The surface that this nanobody covers on the Limnospira reverse transcriptase is mostly helical, with lysines and arginines surrounding a patch of nonpolar side chains. The target chain, which may be a single domain of the enzyme, has this sequence: MKGCKAHTEVIKGVIKQHKTAPQSALISKLNPSIKGWSNYYSGVVSSETFNKLDNIVWLMLRAWTVSRCRKVNYEKLGNYFQQGTVKLSNGKERHESWLFKTKDGFQLWKHN

The starting nanobody, which is the binder, reads: EVQLVESGGGLVQAGGSLRLSCVASGITLENGLLAWYRQPPGNERDWVATIDDDDEDYADSVKGRFTVSRDNAKNTLYLQMNSLEPEDTATYYCWDPDNDIWGQGTLVTVSS

Modelled complex:
């Protein structure tokens, strides 16, 4: 799907431009793109496709995080990624194996 | 036509080494996000390693034993697997998320 490839290229570009930026700055730049794309395509893109996009984002964010954590003992993946519960549009809760968020709760939007 | 073809799998004794190759045709691999996954018998496909430009990332279970690399001149992604364990037995796949293409897989069997 042409829209998915263009979207992931935008996300990749933002991540590459933020290699030394704080996590909150990266989230701030990514969230509008992810929210906008997900809302625009919500009627035509399957849940499976949204999960694939979230997996691609996960791979890229892990690489970004690992490159930062190499030097500092207390900088661990757990400082950037947590498991947790999110609230779905129908009011139900879902456990997520990964959330990318700051200590004070500023959280990256997921496509699904 | 775009293809990814894995090779280098086989039967190896525990403690041994193998080098897997993933050769691309119809696309270039030189600046893409690429990943290795594996599917153990009877299980789901698990992430193993990622390369994005020069950044490498590894699952905890393979860290220090496996090395991912890319040879742009040969349009080939590699996975060097050392100190192999029976738990590494799986079909190994390369994935190009940008083109949403998987290889056919190469079987690695590690005997005790």
């Amino acid at each position: 799907m042409k829209g998915c490839k263009a979207h992931t290229e935008v996300i990749k570009g933002v991540i590459k431009q933020h290699k030394t930026a704080p996590q909150s700055a990266l989230i701030s730049k990514l969230n509008p793109s992810i929210k906008g794309w997900s809302n625009y395509y919500s009627g035509v893109v399957s849940s499976e496709t949204f999960n694939k996009l979230d997996n691609i984002v996960w791979l890229m964010l892990r690489a970004w995080t690992v490159s930062r954590c190499r030097k500092v003992n207390y900088e661990k993946l757990g400082n950037y990624f947590q498991q947790g519960t999110v609230k779905l549009s129908n009011g139900k809760e879902r456990h997520e194996s990964w959330l990318f968020k700051t200590k004070d709760g500023f959280q990256l939007w997921k496509h699904n | 036509e775009v293809q990814l073809v894995e090779s280098g799998g086989g039967l190896v004794q525990a403690g041994g080494s193998l080098r897997l190759s993933c050769v691309a045709s119809g696309i270039t691999l030189e600046n893409g996000l690429l990943a290795w996954y594996r599917q153990p018998p009877g299980n789901e496909r698990d992430w193993v390693a990622t390369i994005d430009d020069d950044d490498e990332d590894y699952a905890d279970s393979v860290k220090g034993r496996f090395t991912v690399s890319r040879d742009n001149a040969k349009n080939t992604l590699y996975l060097q697997m050392n100190s192999l364990e029976p738990e590494d037995t799986a079909t190994y796949y390369c994935w190009d998320p940008d083109n949403d293409i998987w290889g056919q897989g190469t079987l690695v069997t590690v005997s005790s």

Residues are numbered sequentially along each chain, without an antibody numbering scheme. All structures, and the direction of every change in binding, come from computation and have not been checked by measurement.

At the outset, the binder's framework residue Trp47 lies against target Trp58, Leu59 and Arg62, and Trp95 in CDR3 against target Ile56 and Leu59. Aspartates in CDR2 and CDR3 meet the surrounding positive charges. Each mutant carries one change to the binder and is compared with the reference, the best design up to that point, which is initially the starting sequence.

## Phenylalanine at 33

The first mutant changes leucine 33 to phenylalanine in CDR1, where the leucine rests against target Met60. Predicted affinity is much lower, and no reliable bound arrangement emerges. Both side chains are nonpolar, so the likely difficulty is fitting a larger, rigid ring into the leucine's space.

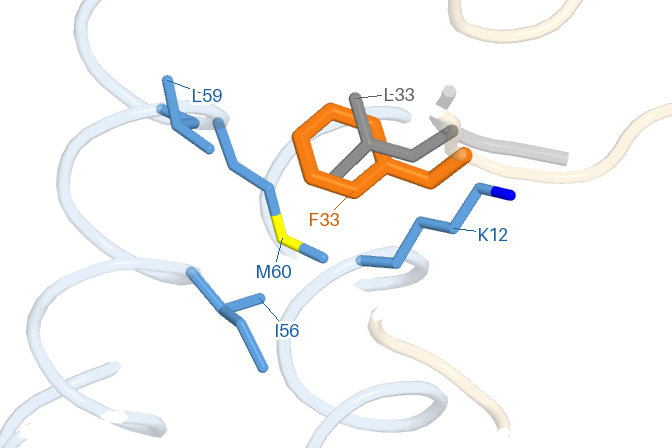
Leucine 33 to phenylalanine near target Ile56, Leu59 and Met60, with the old side chain gray, the new one orange and target residues blue. These views use one predicted model apiece and draw its polar contacts as dashes; the text follows the consensus of the predictions, so the two can differ.

## Leucine at 57

Asp57 in CDR2 lies against target Arg62 and Val66 and forms a salt bridge with the arginine. Changing aspartate 57 to leucine is computed to be strongly unfavorable, leaving the complex poorly defined. Leucine could suit the valine, but it has no charge to pair with Arg62.

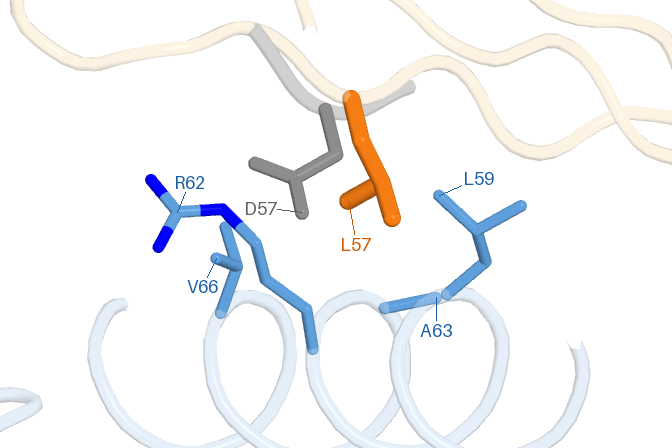
Aspartate 57 to leucine, with target Arg62, Ala63 and Val66.

## Tyrosine at 32

Glycine 32 to tyrosine alters a CDR1 residue that only grazes target Lys12. The mutant has lower predicted affinity and cannot be placed with confidence. The ring may lack room, or the loop may need glycine's backbone freedom.

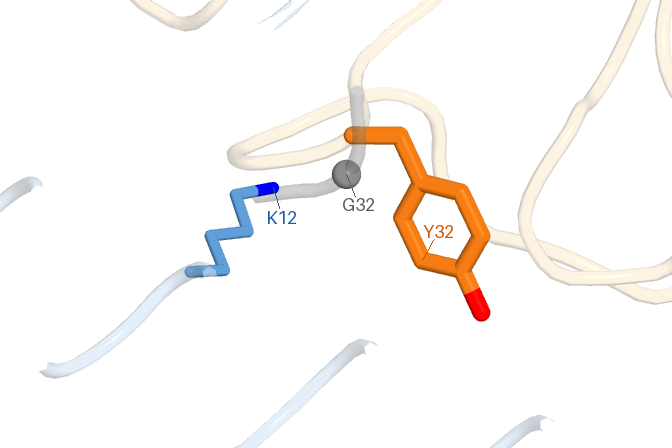
Glycine 32 to tyrosine beside target Lys12.

## Glutamate at 57

Aspartate 57 to glutamate lengthens the acidic side chain that pairs with target Arg62 and touches Val66. Predicted affinity falls sharply, and the model gives no dependable interface. Negative charge alone is therefore insufficient, and the extra methylene probably displaces the carboxylate.

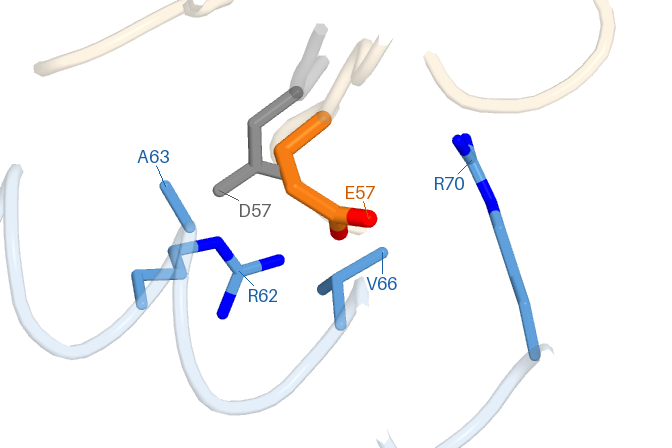
Aspartate 57 to glutamate among target Arg62, Ala63, Val66 and Arg70.

## Tyrosine at 97

In CDR3, Pro97 sits against target Ile56. The change of proline 97 to tyrosine is computed to be highly unfavorable, with no convincing binding mode. Proline offers a compact nonpolar surface and restrains the loop, and tyrosine plausibly gives up both advantages.

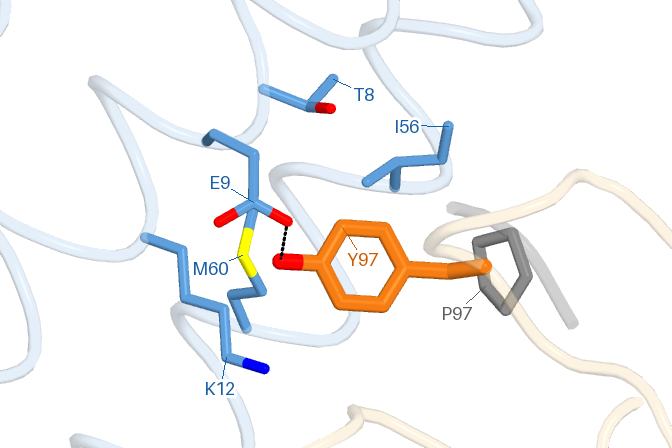
Proline 97 to tyrosine, with target Lys12, Ile56 and Met60.

## Proline at 55

Aspartate 55 to proline replaces the CDR2 residue that forms a salt bridge with target Lys19. Predicted affinity is lower, and the binder's position becomes uncertain. Proline removes the charge, but it also restricts the backbone and lacks an amide hydrogen, so it may distort the loop.

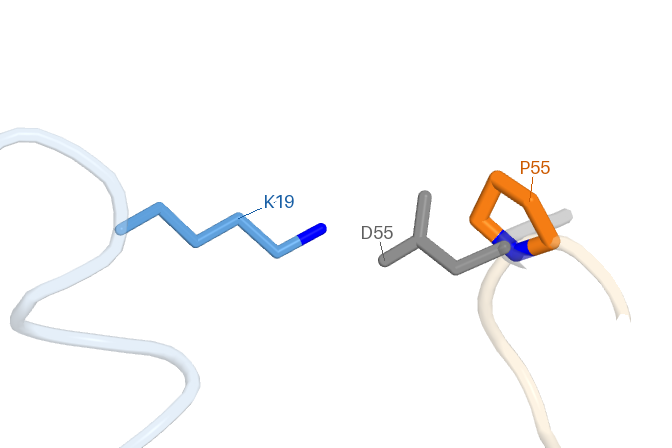
Aspartate 55 to proline near target Lys19.

## Aspartate at 33

Leucine 33 to aspartate puts an acid at the CDR1 contact with target Met60. This is computed to be very unfavorable, and no trustworthy complex results. A carboxylate would probably shed water here without gaining a good partner. Together with the phenylalanine mutant, this suggests a need for both nonpolar character and moderate size.

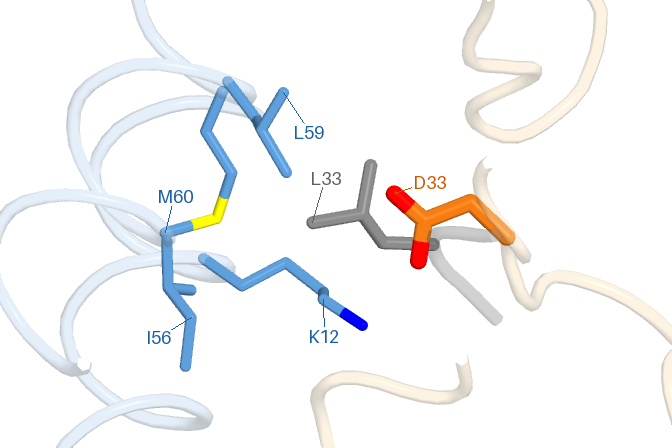
Leucine 33 to aspartate, overlaid on the reference pose, with target Ile56, Leu59 and Met60.

## Arginine at 50

Thr50 in CDR2 makes only marginal contact with target Leu59. With threonine 50 changed to arginine, predicted affinity is far lower and the docking is unresolved. A long, positive side chain is likely hard to accommodate beside a nonpolar patch bordered by target Arg62.

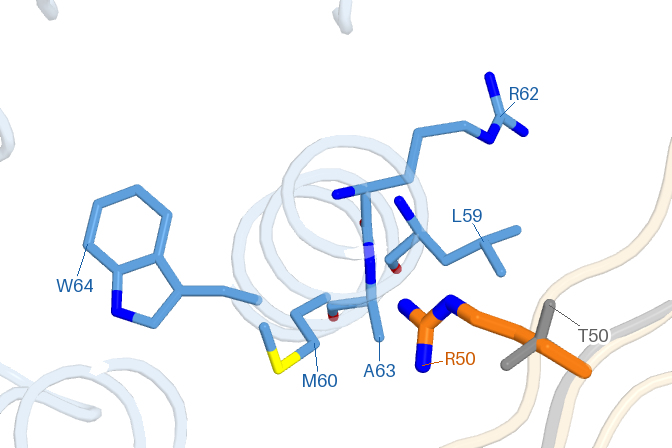
Threonine 50 to arginine, overlaid on the reference pose, with target Leu59, Met60 and Arg62.

## Serine at 100

Aspartate 100 to serine changes the CDR3 partner in a salt bridge with target Lys52. The result is computed to be unfavorable, without a well-defined complex. Serine is polar but short and neutral, so loss of the charge pair is the simplest explanation.

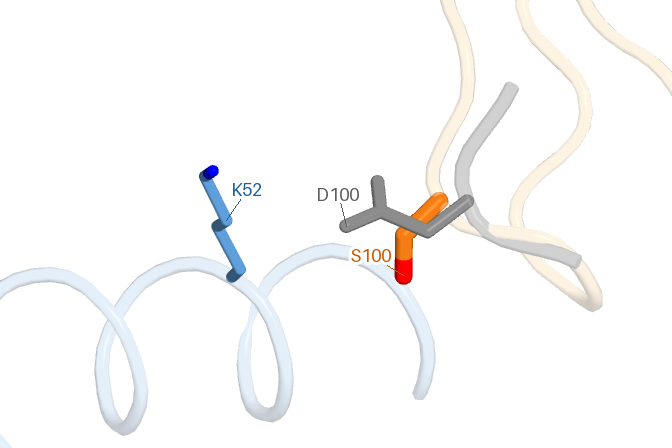
Aspartate 100 to serine opposite target Lys52.

## Glutamine at 35

Ala35, in CDR1, lightly brushes target Leu59. Changing alanine 35 to glutamine gives much lower predicted affinity and no secure placement. The light contact may conceal a tight space, which a longer polar side chain would crowd.

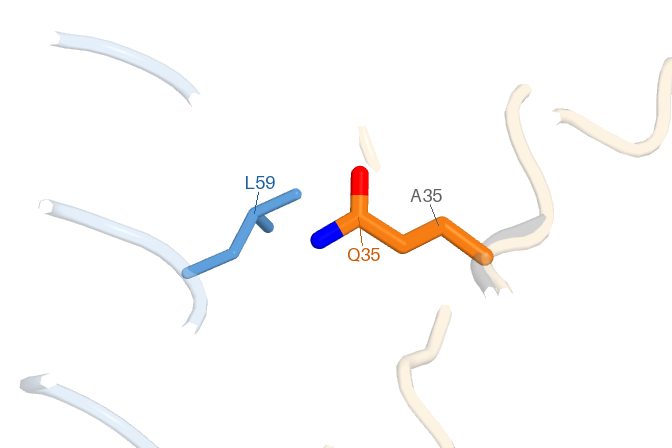
Alanine 35 to glutamine, overlaid on the reference pose, beside target Leu59.

## Glutamine at 99

Asparagine 99 to glutamine extends the CDR3 residue that hydrogen bonds to target Lys5. Predicted affinity is lower, and the bound geometry is in doubt. Since the amide is retained, its reach or the local loop shape probably matters.

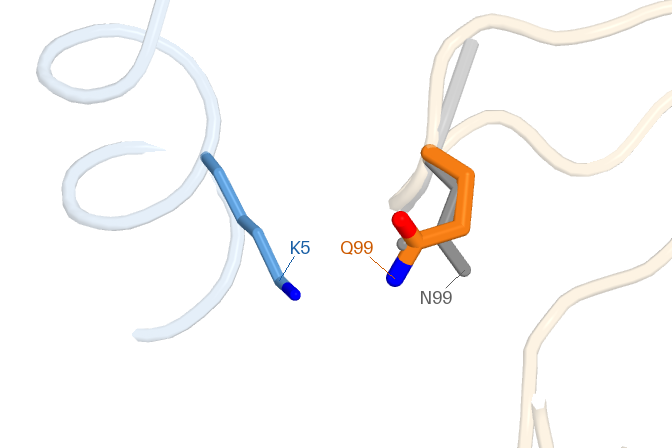
Asparagine 99 to glutamine near target Lys5.

## Glycine at 50

Threonine 50 to glycine removes the side chain at the edge of target Leu59. This change is computed to be strongly unfavorable, and it yields no credible arrangement. The slight contact explains little. As both enlargement and removal are costly, threonine may fill a small space or support the strand leading into CDR2.

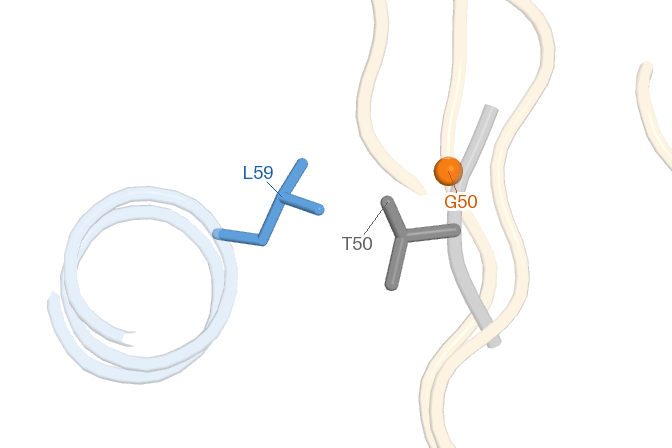
Threonine 50 to glycine beside target Leu59.

## Histidine at 98

Asp98 in CDR3 forms a salt bridge with target Lys12 but also lies near the like charge of target Glu9. Aspartate 98 to histidine leaves predicted affinity essentially unchanged, so it is not kept. The histidine lies against Lys5 and Glu9 and hydrogen bonds to the latter, while binder Asp52 takes up a salt bridge with Lys12. One set of interactions appears to be traded for an equivalent one.

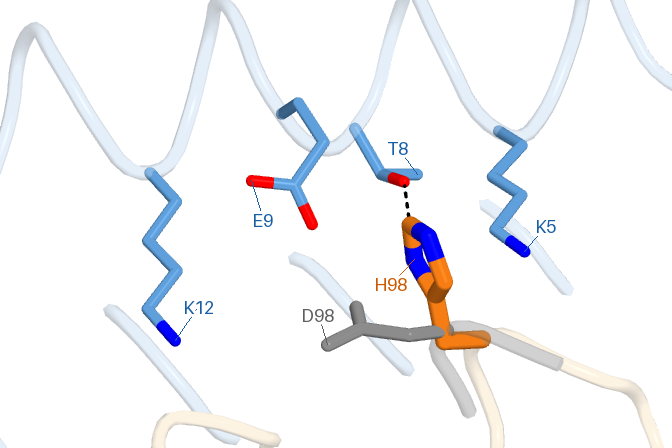
Aspartate 98 to histidine, with target Lys5, Glu9 and Lys12.

## Glutamine at 55

Aspartate 55 to glutamine places a neutral amide at the CDR2 salt bridge with target Lys19. The change is computed to be about neutral, and the starting design remains the reference. Gln55 contacts and hydrogen bonds to target Ser67, and target Lys12 exchanges binder Asp98 for Asp52 as its partner. The charge at 55 thus seems replaceable, which suggests that proline's cost came from its backbone or its inability to offer such a bond.

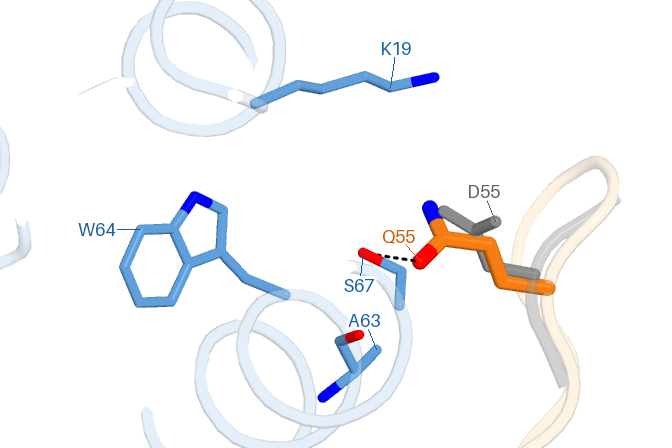
Aspartate 55 to glutamine, with target Lys19, Ala63 and Ser67.

## Phenylalanine at 56

Glutamate 56 to phenylalanine alters a CDR2 residue that scarcely reaches target Val66. Predicted affinity is higher, and this mutant becomes the reference. Phe56 makes a backbone hydrogen bond to target Arg70. That bond does not require a ring, so the benefit may be indirect, perhaps from a loop that settles better with less crowding of negative charge.

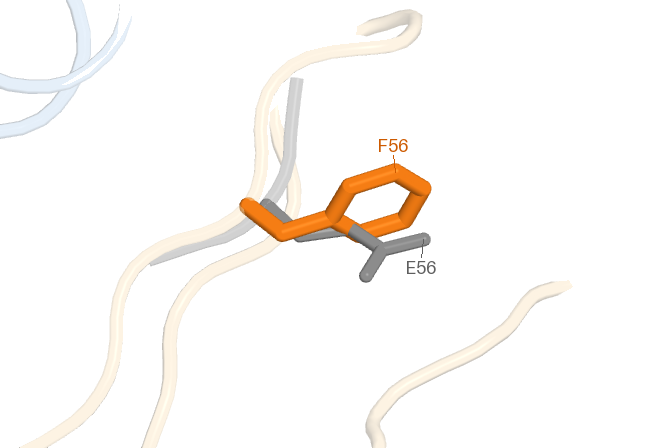
Glutamate 56 to phenylalanine, with no target residue near enough to be drawn.

## Isoleucine at 58

Tyr58 in CDR2 has a backbone hydrogen bond to target Arg62. On the Phe56 background, tyrosine 58 to isoleucine is computed to be favorable and is carried forward. Ile58 itself makes only slight contact with Arg62, but binder Asp55 now rests against target Ala63 and Ser67, and Phe56 against Arg70. The branched side chain may help by seating the neighboring loop more closely.

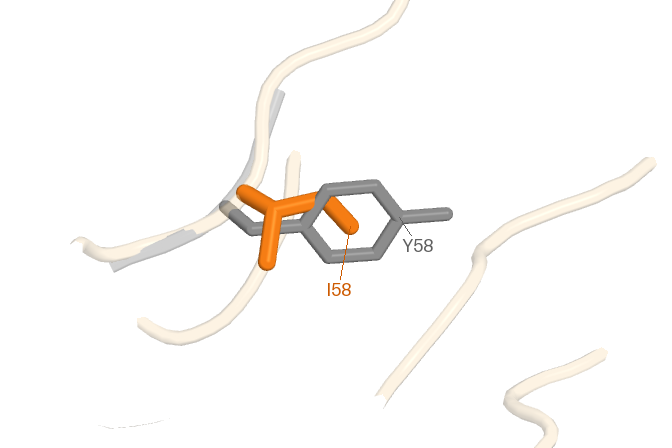
Tyrosine 58 to isoleucine, with no target residue within drawing range.

## Threonine at 57

In the updated reference, Asp57 touches target Arg62, Ala63 and Val66 and retains its salt bridge to the arginine. Aspartate 57 to threonine makes predicted affinity much lower, with no reliable complex. Taken with leucine and glutamate, this implies that the site needs negative charge and a short reach together.

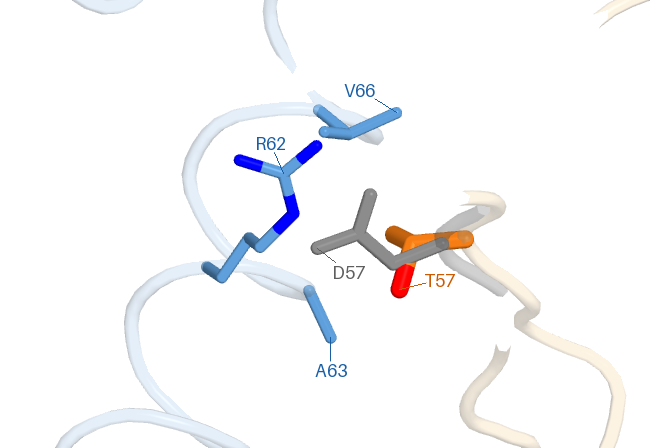
Aspartate 57 to threonine, with target Arg62, Ala63 and Val66.

## Phenylalanine at 52

Aspartate 52 to phenylalanine changes a CDR2 residue in only glancing contact with target Lys12 and Met60. The mutant has higher predicted affinity and becomes the reference. Its ring lies against Lys12, Ile15, Lys16 and Met60, probably covering a nonpolar surface to which the lysines contribute their hydrocarbon stems. Binder Asn31 gains a backbone hydrogen bond to Lys16, Asp53 moves its salt bridge from Lys16 to Lys19, and Phe56 loses its packing against Arg70.

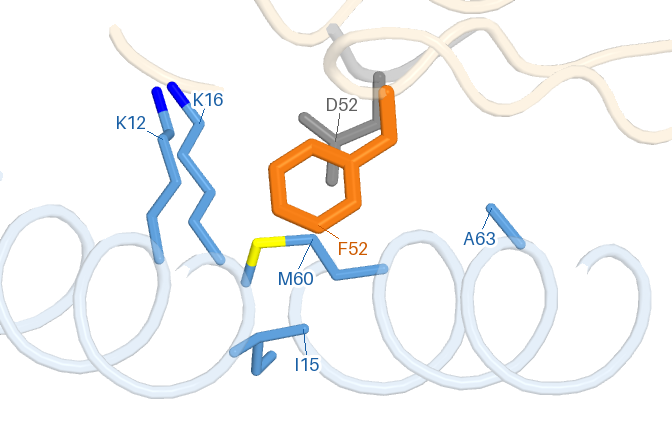
Aspartate 52 to phenylalanine among target Lys12, Ile15, Lys16 and Met60.

## Tyrosine at 56

Phenylalanine 56 to tyrosine adds a hydroxyl to the residue with a backbone hydrogen bond to target Arg70. Predicted affinity stays about the same, and phenylalanine is retained. Tyr56 keeps that bond and also lies against Arg70, while binder Ile58 loses a backbone hydrogen bond to target Arg62 that is present in the reference. The gain and loss may cancel.

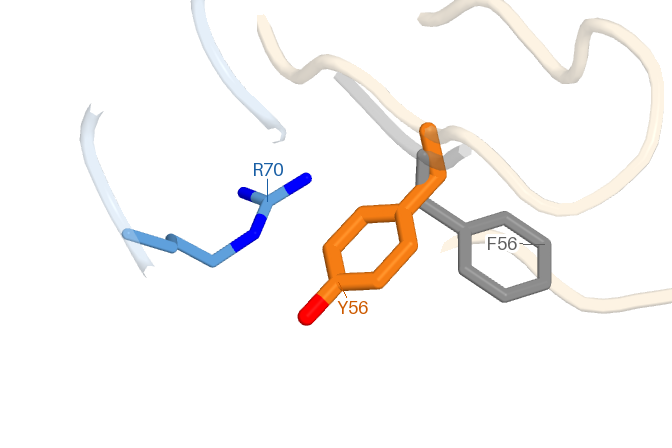
Phenylalanine 56 to tyrosine beside target Arg70.

## The resulting design

The best design combines glutamate 56 to phenylalanine, tyrosine 58 to isoleucine and aspartate 52 to phenylalanine, all in CDR2. Its interface is confidently modelled, and its predicted affinity is much higher than that of the starting nanobody. Its sequence is: EVQLVESGGGLVQAGGSLRLSCVASGITLENGLLAWYRQPPGNERDWVATIFDDDFDIADSVKGRFTVSRDNAKNTLYLQMNSLEPEDTATYYCWDPDNDIWGQGTLVTVSS

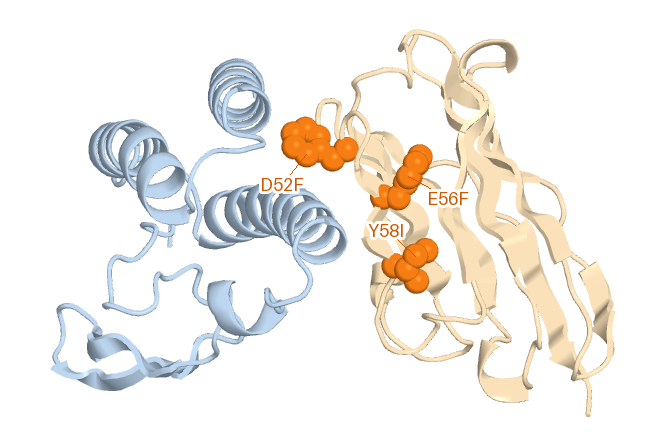
The whole final complex, with the target pale blue, the binder pale orange and the side chains that differ from the start as orange spheres.

## What the predictions favor

The predictions favor close nonpolar coverage of target Ile56, Leu59 and Met60, supplied by binder Leu33 and Pro97 alongside Trp47 and Trp95, which were never varied. An aromatic ring at binder position 52 extends this coverage toward target Ile15 and the adjacent lysines. Small residues are preferred at binder positions 32 and 35, and threonine at 50, even though they hardly touch the target.

Around this core, the favored pairings are binder Asp57 with target Arg62, Asp100 with Lys52, and Asn99 with Lys5. Binder position 56 accepts either phenylalanine or tyrosine, and 58 favors isoleucine over tyrosine. Position 55 tolerates glutamine and 98 histidine, apparently because other polar contacts are available.

The changes to avoid are bulk at 32, 33, 35, 50 or 97, charge at 33, glycine at 50, proline at 55, a longer amide at 99, loss of the acid at 100, and replacement of Asp57, even by glutamate. Despite its many positive charges, this surface is predicted to reward acids only at particular positions, and to prefer an aromatic ring to the acid at binder positions 52 and 56.